# Fitting an antibody to a LigA-related protein

A tyrosine sits in a loop just past one of the target's helices, offering a binder both an aromatic face and a hydroxyl. The target is a DNA ligase LigA-related protein from Pseudomonadaceae, possibly one domain of it, and the binder is an antibody Fv. All structures and binding changes here are computed, not measured in the lab.

Target: MTVPTMTINGHDIQGMPIRLLFVRYLMASFLYYQLDEASPWSDHEYDAACKRLYDEWGTFEHPHKVFADRDCLTAGSGYQIRYYPKITQSAALRWARGDT

Starting design: VH: EVQLQESGPSLVKPSQTLSLTCSVTGDSLRRGDWSWIRKFPGNKLEYMGYIKGRNRTDYHPSLKSRISITRDTSKNQYYLQLNSVTTEDTATYYCASLNLDVWGAGTTVTVSS VL: DIVLTQSPATLSVTPGDSVSLSCRASQSVDDLLHWYQQKSHESPRLLIKYISTRVSGIPSRFSGSGSGTDFTLSINSVETEDFGMYFCQQSKQFIPTFGGGTKLEIK

A model of the two together, with the target as the first chain:
Amino acid sequence: MTVPTMTINGHDIQGMPIRLLFVRYLMASFLYYQLDEASPWSDHEYDAACKRLYDEWGTFEHPHKVFADRDCLTAGSGYQIRYYPKITQSAALRWARGDT
Amino acid sequence: EVQLQESGPSLVKPSQTLSLTCSVTGDSLRRGDWSWIRKFPGNKLEYMGYIKGRNRTDYHPSLKSRISITRDTSKNQYYLQLNSVTTEDTATYYCASLNLDVWGAGTTVTVSS
Amino acid sequence: DIVLTQSPATLSVTPGDSVSLSCRASQSVDDLLHWYQQKSHESPRLLIKYISTRVSGIPSRFSGSGSGTDFTLSINSVETEDFGMYFCQQSKQFIPTFGGGTKLEIK
């Protein structure tokens, strides 16, 4: 019996589990607004993520939701996010390098 | 508190490029979303476009072929360039951040021979 | 583009009157509909966000209602400082659009 290897397409904005999408939104926002860097998401992917997260905001829980709000999502932006957990920062940097 | 101030010419000739500067104080450009909005004679407002983060830009579909919004974080300024202007581009130009509800005072630009 | 149509174009009223300003969207904008005020020689300012949420510092005589495609800004007992232009704005698109405006003027 083989255990399936689950591969998450980090560019499948509509198919990604919503909690993972939220974490990637924080990671992309960290790269854009804290580091002034590009992220692996295109502008369209980032915008689509904001739209999906807005639409599904009430359907999931995550301990880091406290750092984001409705205004960020409707603006297509992470500009109001003032704190990023260290694990989010580390994951964002690995993602930007292509490691995950 | 965040403040925005437009600067640039008040008169531009048809076919030339309109160049405006927005100077931002009270926050870093890196941490906001910045836009240009214009009001035509007759009080119609048009959202021209934005710059978010380093290089995330998008523009009103009717302007995409001739507009550019750029920034310089070392000066905490962002810019509008509108190429090939016509008299239909006569308007009051605002720099703004809608998310912060912050607007510059506006600068009136007349496009005339 | 989502077109926002405001009516009437002009309202002439006496201070103390109550008024309603209409905004109709060409397609649903969900609750992503906002209201701005622009007085003479001033920049626009946000009054109401998300249909009905008054921005901090905005007097309670301003209220918003509606859903989907039809929205109303109400001003209960207009005061002299309320005269000026009123615009609706949708943010369902990240390049938003504004309505054509309603001018509130003294009778």
């Amino acid at each position: 019996m083989t255990v399936p290897t689950m591969t998450i397409n980090g560019h499948d904005i509509q198919g990604m589990p919503i909690r993972l999408l939220f974490v990637r939104y924080l990671m992309a926002s960290f790269l854009y607004y804290q580091l002034d860097e590009a992220s692996p998401w295109s502008d369209h992917e980032y915008d689509a993520a904001c739209k999906r997260l807005y639409d599904e905001w009430g359907t999931f829980e995550h301990p880091h939701k406290v750092f984001a709000d409705r205004d960020c999502l409707t603006a297509g932006s992470g500009y109001q996010i003032r704190y990023y957990p260290k694990i989010t920062q580390s994951a964002a940097l690995r993602w930007a390098r292509g490691d995950t | 508190e965040v403040q925005l101030q437009e600067s640039g010419p008040s008169l531009v000739k048809p076919s030339q490029t309109l160049s405006l500067t927005c100077s931002v104080t009270g926050d870093s450009l890196r941490r906001g979303d910045w836009s240009w909005i214009r009001k035509f004679p007759g009080n119609k407002l048009e959202y021209m476009g934005y710059i978010k983060g380093r290089n995330r830009t998008d523009y009103h579909p009717s302007l995409k072929s001739r507009i550019s919004i750029t920034r310089d974080t070392s000066k905490n300024q962002y810019y509008l360039q509108l190429n090939s202007v016509t008299t239909e581009d006569t308007a009051t130009y605002y720099c703004a951040s809608l998310n912060l509800d912050v607007w510059g005072a506006g600068t009136t630009v007349t496009v005339s021979s | 583009d989502i077109v926002l149509t405001q009516s009437p174009a002009t309202l002439s009223v006496t201070p103390g009157d109550s008024v309603s300003l209409s905004c109709r969207a060409s397609q649903s904008v969900d609750d992503l509909l906002h209201w701005y005020q622009q007085k003479s020689h001033e920049s626009p300012r946000l009054l109401i966000k998300y249909i009905s949420t008054r921005v901090s510092g905005i007097p309670s005589r301003f209220s918003g209602s509606g859903s989907g495609t039809d929205f109303t800004l109400s001003i209960n007992s207009v005061e002299t400082e309320d005269f000026g232009m009123y615009f609706c704005q949708q943010s369902k698109q990240f390049i938003p659009t504004f309505g054509g405006g309603t001018k509130l003027e003294i009778k």

That tyrosine is Y79. Binder residues are marked VH or VL and numbered sequentially along each chain; unmarked residues belong to the target. Each step edits the baseline, the best design so far.

## 1. VH R30W

Honestly, the VH R30W mutant looks like a step backward in predicted binding. In CDR-H1, the arginine packs on D36 and hydrogen-bonds to the Q34 backbone. Tryptophan keeps only the packing, and may suit this acidic spot less for lacking a positive charge.

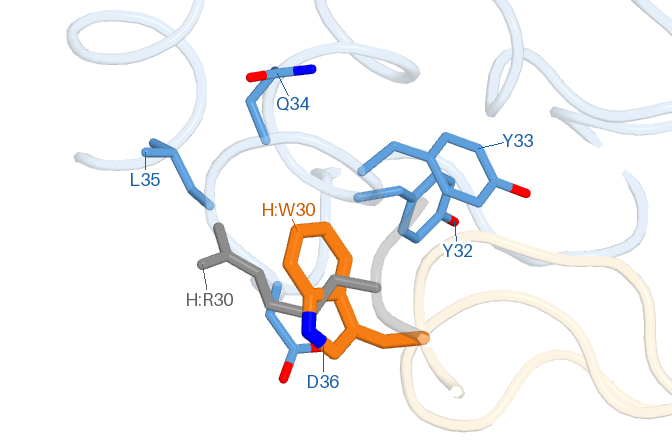
VH R30W beside target Q34 and D36, with the old side chain gray, the new one orange and target residues blue. The close-ups each come from a single predicted structure, whose polar contacts are dashed; the description keeps to bonds found in a majority of the models.

## 2. VH D27E

Carrying VH D27E, the Fv is predicted to bind far more weakly than the baseline. The CDR-H1 aspartate only grazes R82, and glutamate finds no steady partner. Elsewhere, VH R56 loses its hold on Y32, Y46 and G76 while its neighbors gain contacts. The local change hardly explains so large a drop.

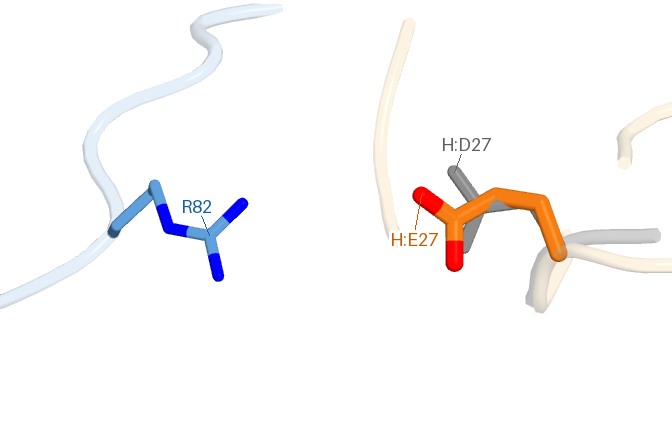
VH D27E with target R82.

## 3. VH N99L

Here VH N99L is examined. Predicted binding is enhanced by it. The CDR-H3 asparagine touches only Y79, through packing and a backbone hydrogen bond. Leucine gives up that bond but packs on D71, C72, Y79 and Q80, suggesting a niche suited to a nonpolar side chain. VH D27 and VH R31 also engage Y79. The edit joins the baseline.

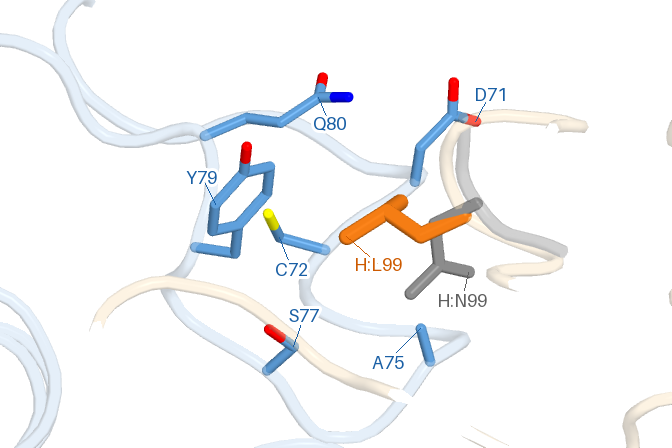
VH N99L among target D71, C72, Y79 and Q80.

## 4. VH L99T and VL D31Y

The VH L99T, VL D31Y mutant looks like a long step backward in the model. The shorter threonine keeps only Y79 of leucine's partners. In CDR-L1, tyrosine trades a hydrogen bond to Y54 and a salt bridge with R70 for packing on R70. Either loss could be responsible.

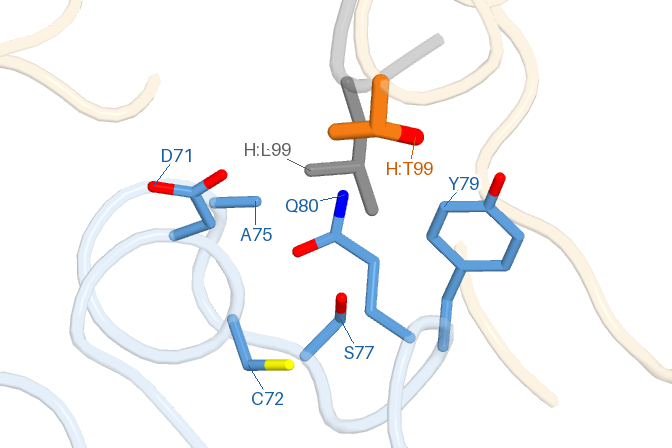
VH L99T among target D71, C72, Y79 and Q80.

## 5. VL L32H

With VL L32H, the Fv is expected to be a much weaker binder. This CDR-L1 leucine packs on Y54 and T74, whereas the histidine variant cannot be placed confidently on the target. A flat, polar ring may fit that patch poorly.

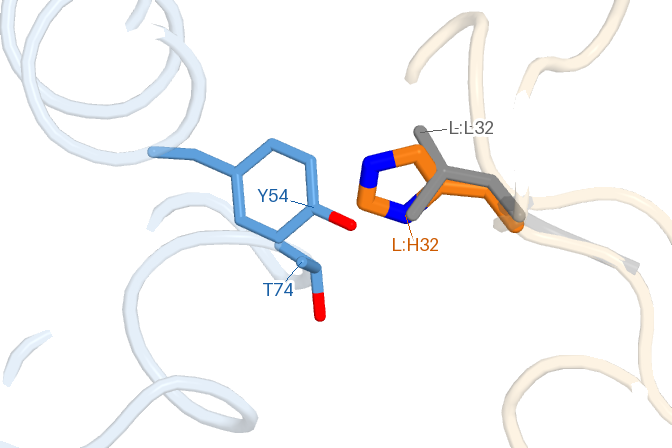
VL L32H, laid onto the earlier design's pose, with target Y54 and T74.

## 6. VH R56L

Next comes VH R56L, which diminishes predicted binding. Leucine preserves this CDR-H2 arginine's packing on Y32, D43 and Y46. It cannot reproduce the salt bridges with D43 and D47 or the hydrogen bonds to Y33 and the G76 backbone, so the polar tip seems to matter.

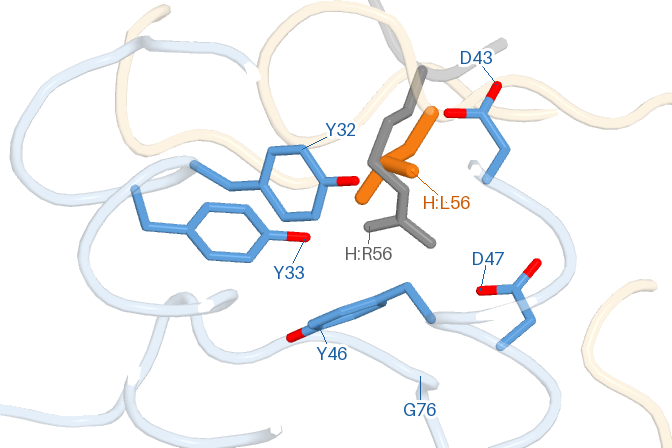
VH R56L with target Y32, Y33, D43, Y46, D47 and G76.

## 7. VH R30S and VL L32F

Together, VH R30S and VL L32F look like a major setback for modelled binding. The original residues pack on D36 and on Y54 and T74, respectively; the variant has no reliable placement. A ring at VL 32 is again a suspect, but the serine could share the blame.

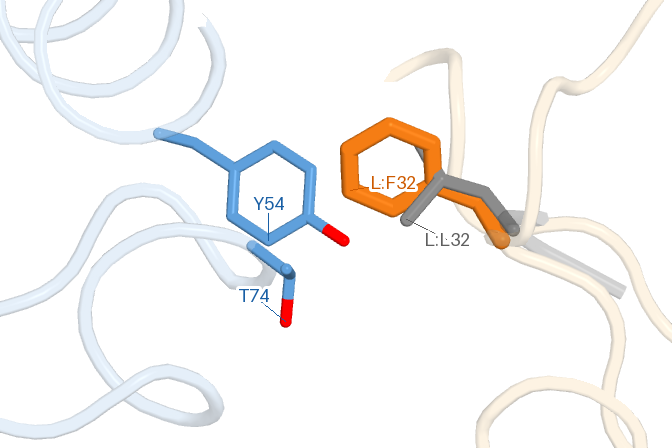
VL L32F with target Y54 and T74.

## 8. VH D33T

Carrying VH D33T, the Fv is predicted to bind far more weakly. This CDR-H1 aspartate hydrogen-bonds to Y33 and S77 and packs on Y33. With threonine, no convincing complex emerges, perhaps because one hydroxyl cannot replace a carboxylate serving two partners.

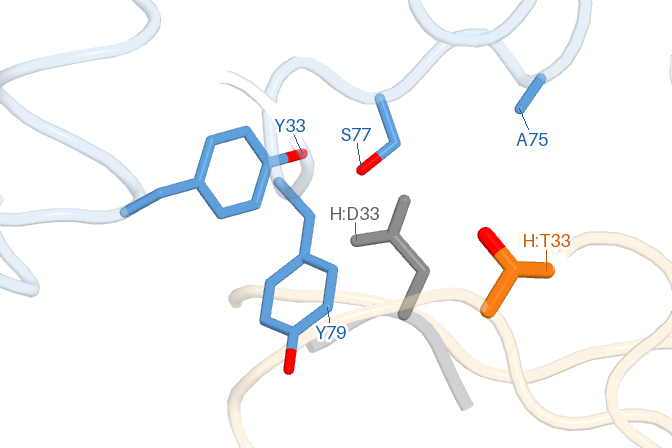
VH D33T with target Y33, A75, S77 and Y79.

## 9. VH R30K

Here VH R30K is examined. Predicted binding is essentially unaffected. Lysine packs on D36 just as arginine does in this baseline, though VL D31 loses its salt bridge with R70. Set beside step 1, this suggests that a long, positive side chain suffices. The baseline keeps arginine.

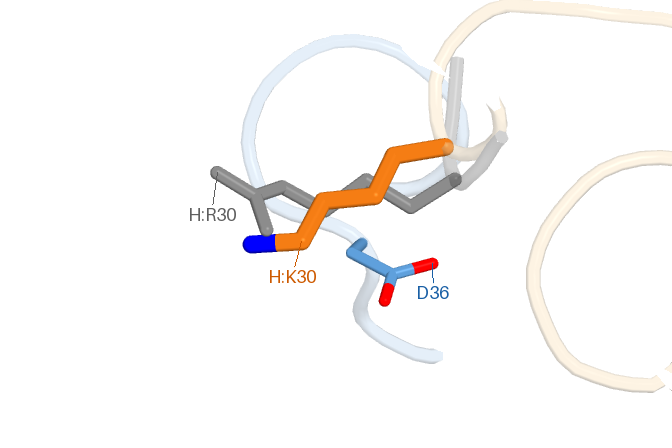
VH R30K with target D36.

## 10. VH D27G and VH R54Y

Honestly, the VH D27G, VH R54Y mutant looks like an improvement in predicted binding. Glycine forfeits the hydrogen bond to Y79. In CDR-H2, arginine touches only D36, while tyrosine spreads across Y32, D36, E37 and A38, with a backbone hydrogen bond to D36. VH R56 loses both salt bridges and its bond to G76. Both edits carry forward, their separate contributions unresolved.

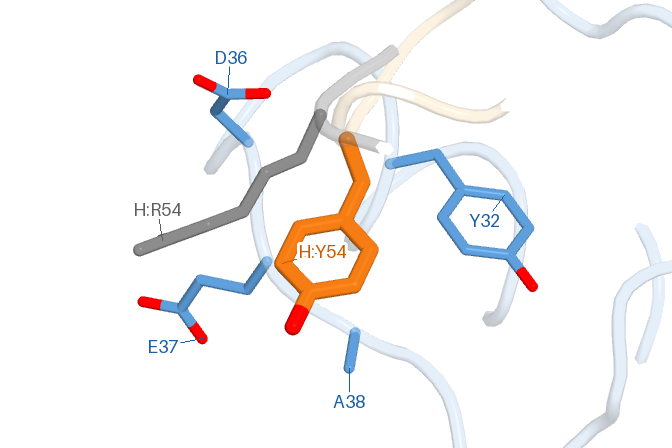
VH R54Y against target Y32, D36, E37 and A38.

## 11. VH Y54R

With VH Y54R, the Fv is expected to bind more weakly than the baseline. Arginine packs on D36 alone, and VH R56 regains its salt bridges without making up the difference. This reversal isolates tyrosine as beneficial: broad packing apparently outweighs charge pairing, even on an acidic loop.

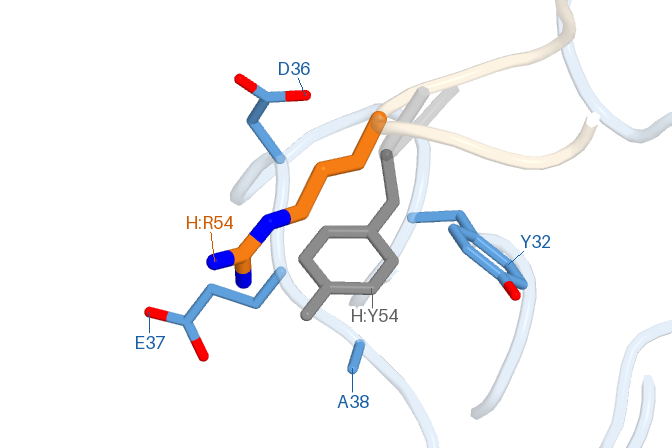
VH Y54R against target Y32, D36, E37 and A38.

## 12. VH G27D

Now consider VH G27D, which enhances predicted binding. Glycine has no lasting contact, whereas aspartate packs on Y79, hydrogen-bonds to it and forms a salt bridge with R82. The gain in step 10 therefore seems to come despite the glycine. Aspartate returns to the baseline.

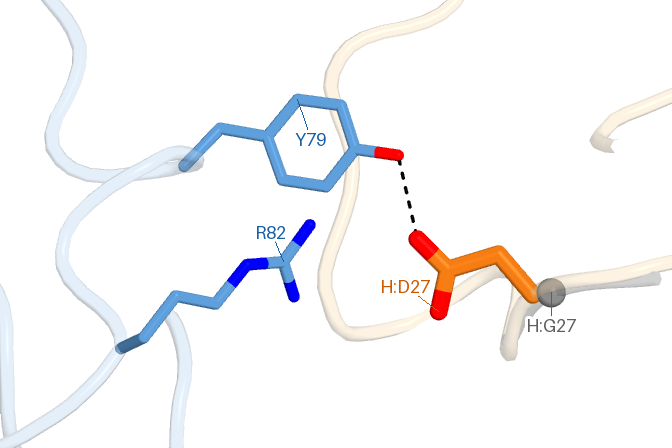
VH G27D with target Y79 and R82.

## 13. VH Y54K and VH L99F

The VH Y54K, VH L99F mutant looks like a long step backward in the model. Lysine merely brushes D36, abandoning tyrosine's broad footprint. Phenylalanine keeps leucine's contacts and adds A75 and Q80, but VH D33 loses Y33. Step 11 makes losing tyrosine a plausible cause; crowding by phenylalanine may contribute.

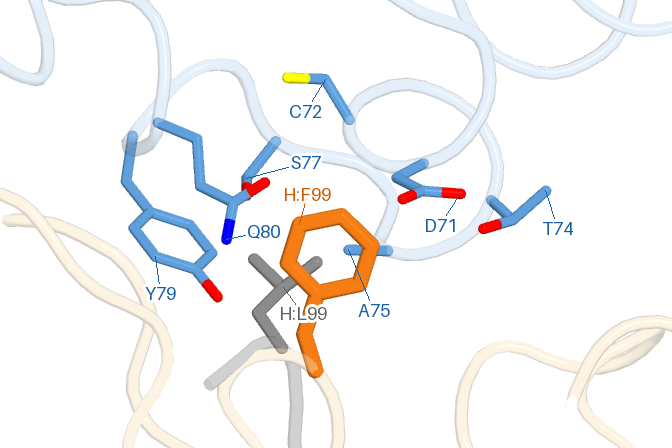
VH L99F among target D71, C72, A75, Y79 and Q80.

## 14. VH Y54D

Carrying VH Y54D, the Fv is predicted to be a far weaker binder, and its position on the target becomes uncertain. Aspartate lacks the ring that covers Y32 and the D36 to A38 loop, and its charge probably repels D36 and E37.

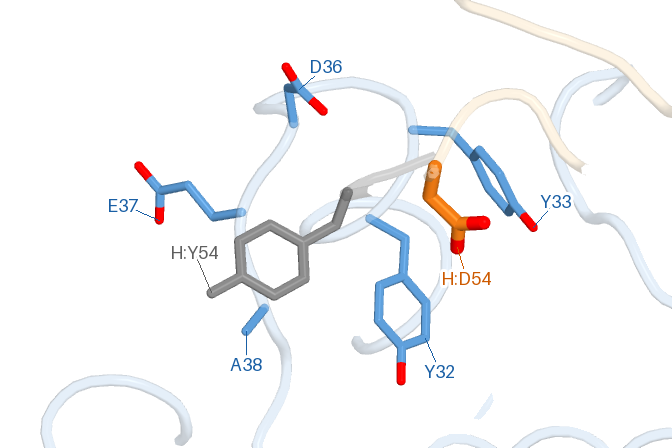
VH Y54D with target Y32, Y33, D36, E37 and A38.

## 15. VH D33S and VH L100E

Here VH D33S and VH L100E are examined. Predicted binding is sharply diminished, with no trustworthy complex. Serine removes the carboxylate bonded to Y33 and S77, and glutamate puts a charge where the CDR-H3 leucine packs on Y79. The result echoes step 8, but neither edit is isolated.

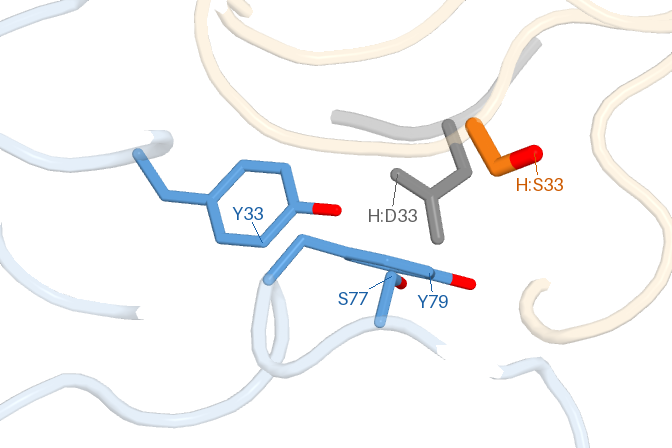
VH D33S with target Y33, S77 and Y79.

## 16. VH G53R

Honestly, the VH G53R mutant looks like a major setback for modelled binding. The CDR-H2 glycine lightly touches Y32, Y33 and D36. Arginine packs on Y32, D36 and E37, bonds to their backbones and salt-bridges with D36. However, VH R30 loses its bond to Q34, and VH K52 its bond to A75. The bulk may disturb its neighbors, so more contacts need not mean a better fit.

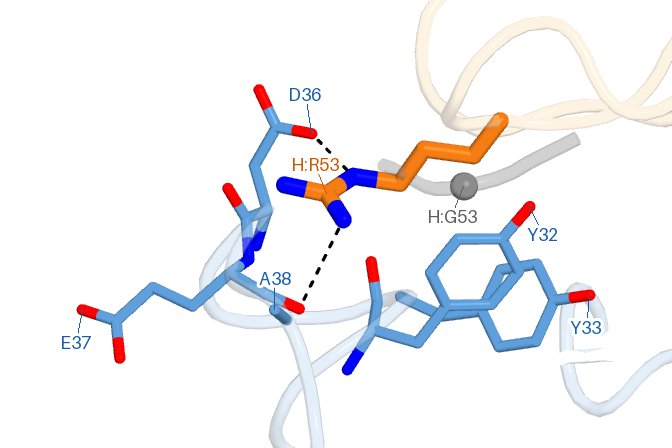
VH G53R with target Y32, Y33, D36, E37 and A38.

## 17. VH K52D

With VH K52D, the Fv is expected to bind far more weakly, and no dependable arrangement is found. The CDR-H2 lysine hydrogen-bonds to the backbones of A75 and G76. Aspartate is shorter and cannot donate to carbonyl oxygens, which probably explains the loss.

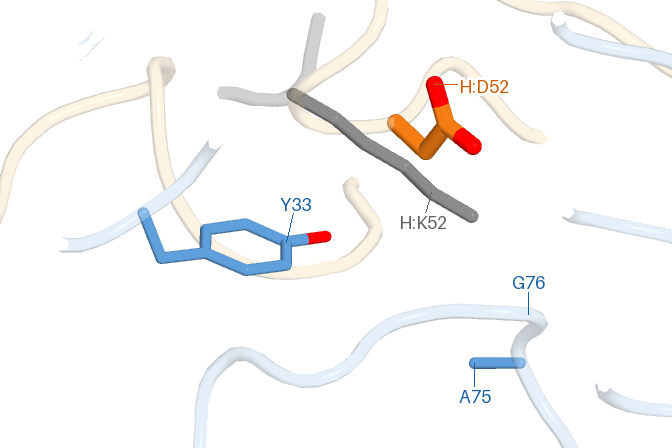
VH K52D with target Y33, A75 and G76.

## 18. VH G53S

Here VH G53S is examined. Predicted binding is enhanced by it. Serine turns glycine's glancing contacts into packing on Y32 and Y33 and a hydrogen bond to the Y32 backbone, while VH R56 loses packing on Y46. Unlike arginine, it seems small enough to fill the gap with little disturbance. The edit is kept.

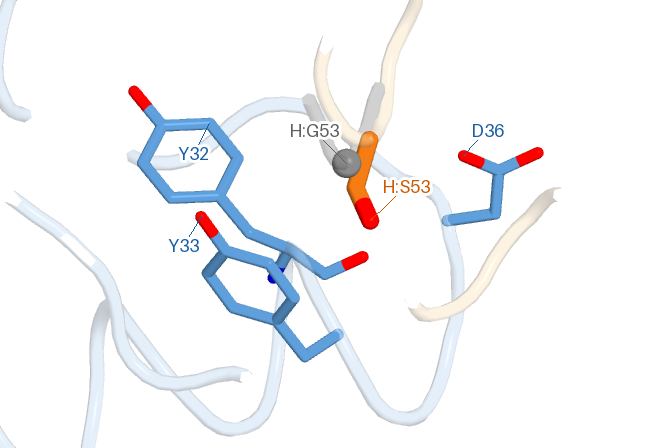
VH G53S with target Y32, Y33 and D36.

## The resulting design

The best design carries VH G53S, VH R54Y and VH N99L. It is predicted to bind far better than the start, with a confidently modelled interface.

Final design: VH: EVQLQESGPSLVKPSQTLSLTCSVTGDSLRRGDWSWIRKFPGNKLEYMGYIKSYNRTDYHPSLKSRISITRDTSKNQYYLQLNSVTTEDTATYYCASLLLDVWGAGTTVTVSS VL: DIVLTQSPATLSVTPGDSVSLSCRASQSVDDLLHWYQQKSHESPRLLIKYISTRVSGIPSRFSGSGSGTDFTLSINSVETEDFGMYFCQQSKQFIPTFGGGTKLEIK

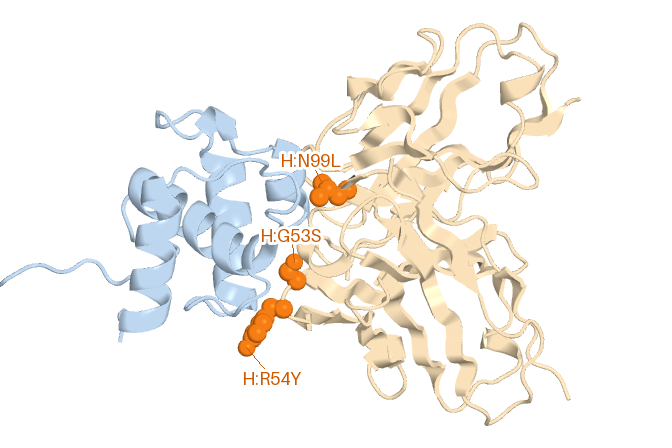
The whole final complex, with the target pale blue, the binder pale orange and side chains that differ from the start as orange spheres.

## What this target wants

Around Y79, the predictions favor leucine at VH 99, which also reaches D71, C72 and Q80, and aspartate at VH 27. Around Y32, Y33 and the acidic loop, they favor a small serine at VH 53, a broad tyrosine at VH 54 and arginine or lysine at VH 30.

They also favor retaining the VH D33 carboxylate for Y33 and S77, the VH K52 amine for the A75 and G76 backbones, the polar tip of VH R56, and VL L32 against Y54 and T74. VH L100 and VL D31 make steady contacts too, but are changed only in pairs, so their own importance is unsettled.

The predictions disfavor acids at VH 52 or VH 54, a bulky arginine at VH 53, tryptophan at VH 30, histidine at VL 32 and even the modest lengthening of VH D27 to glutamate.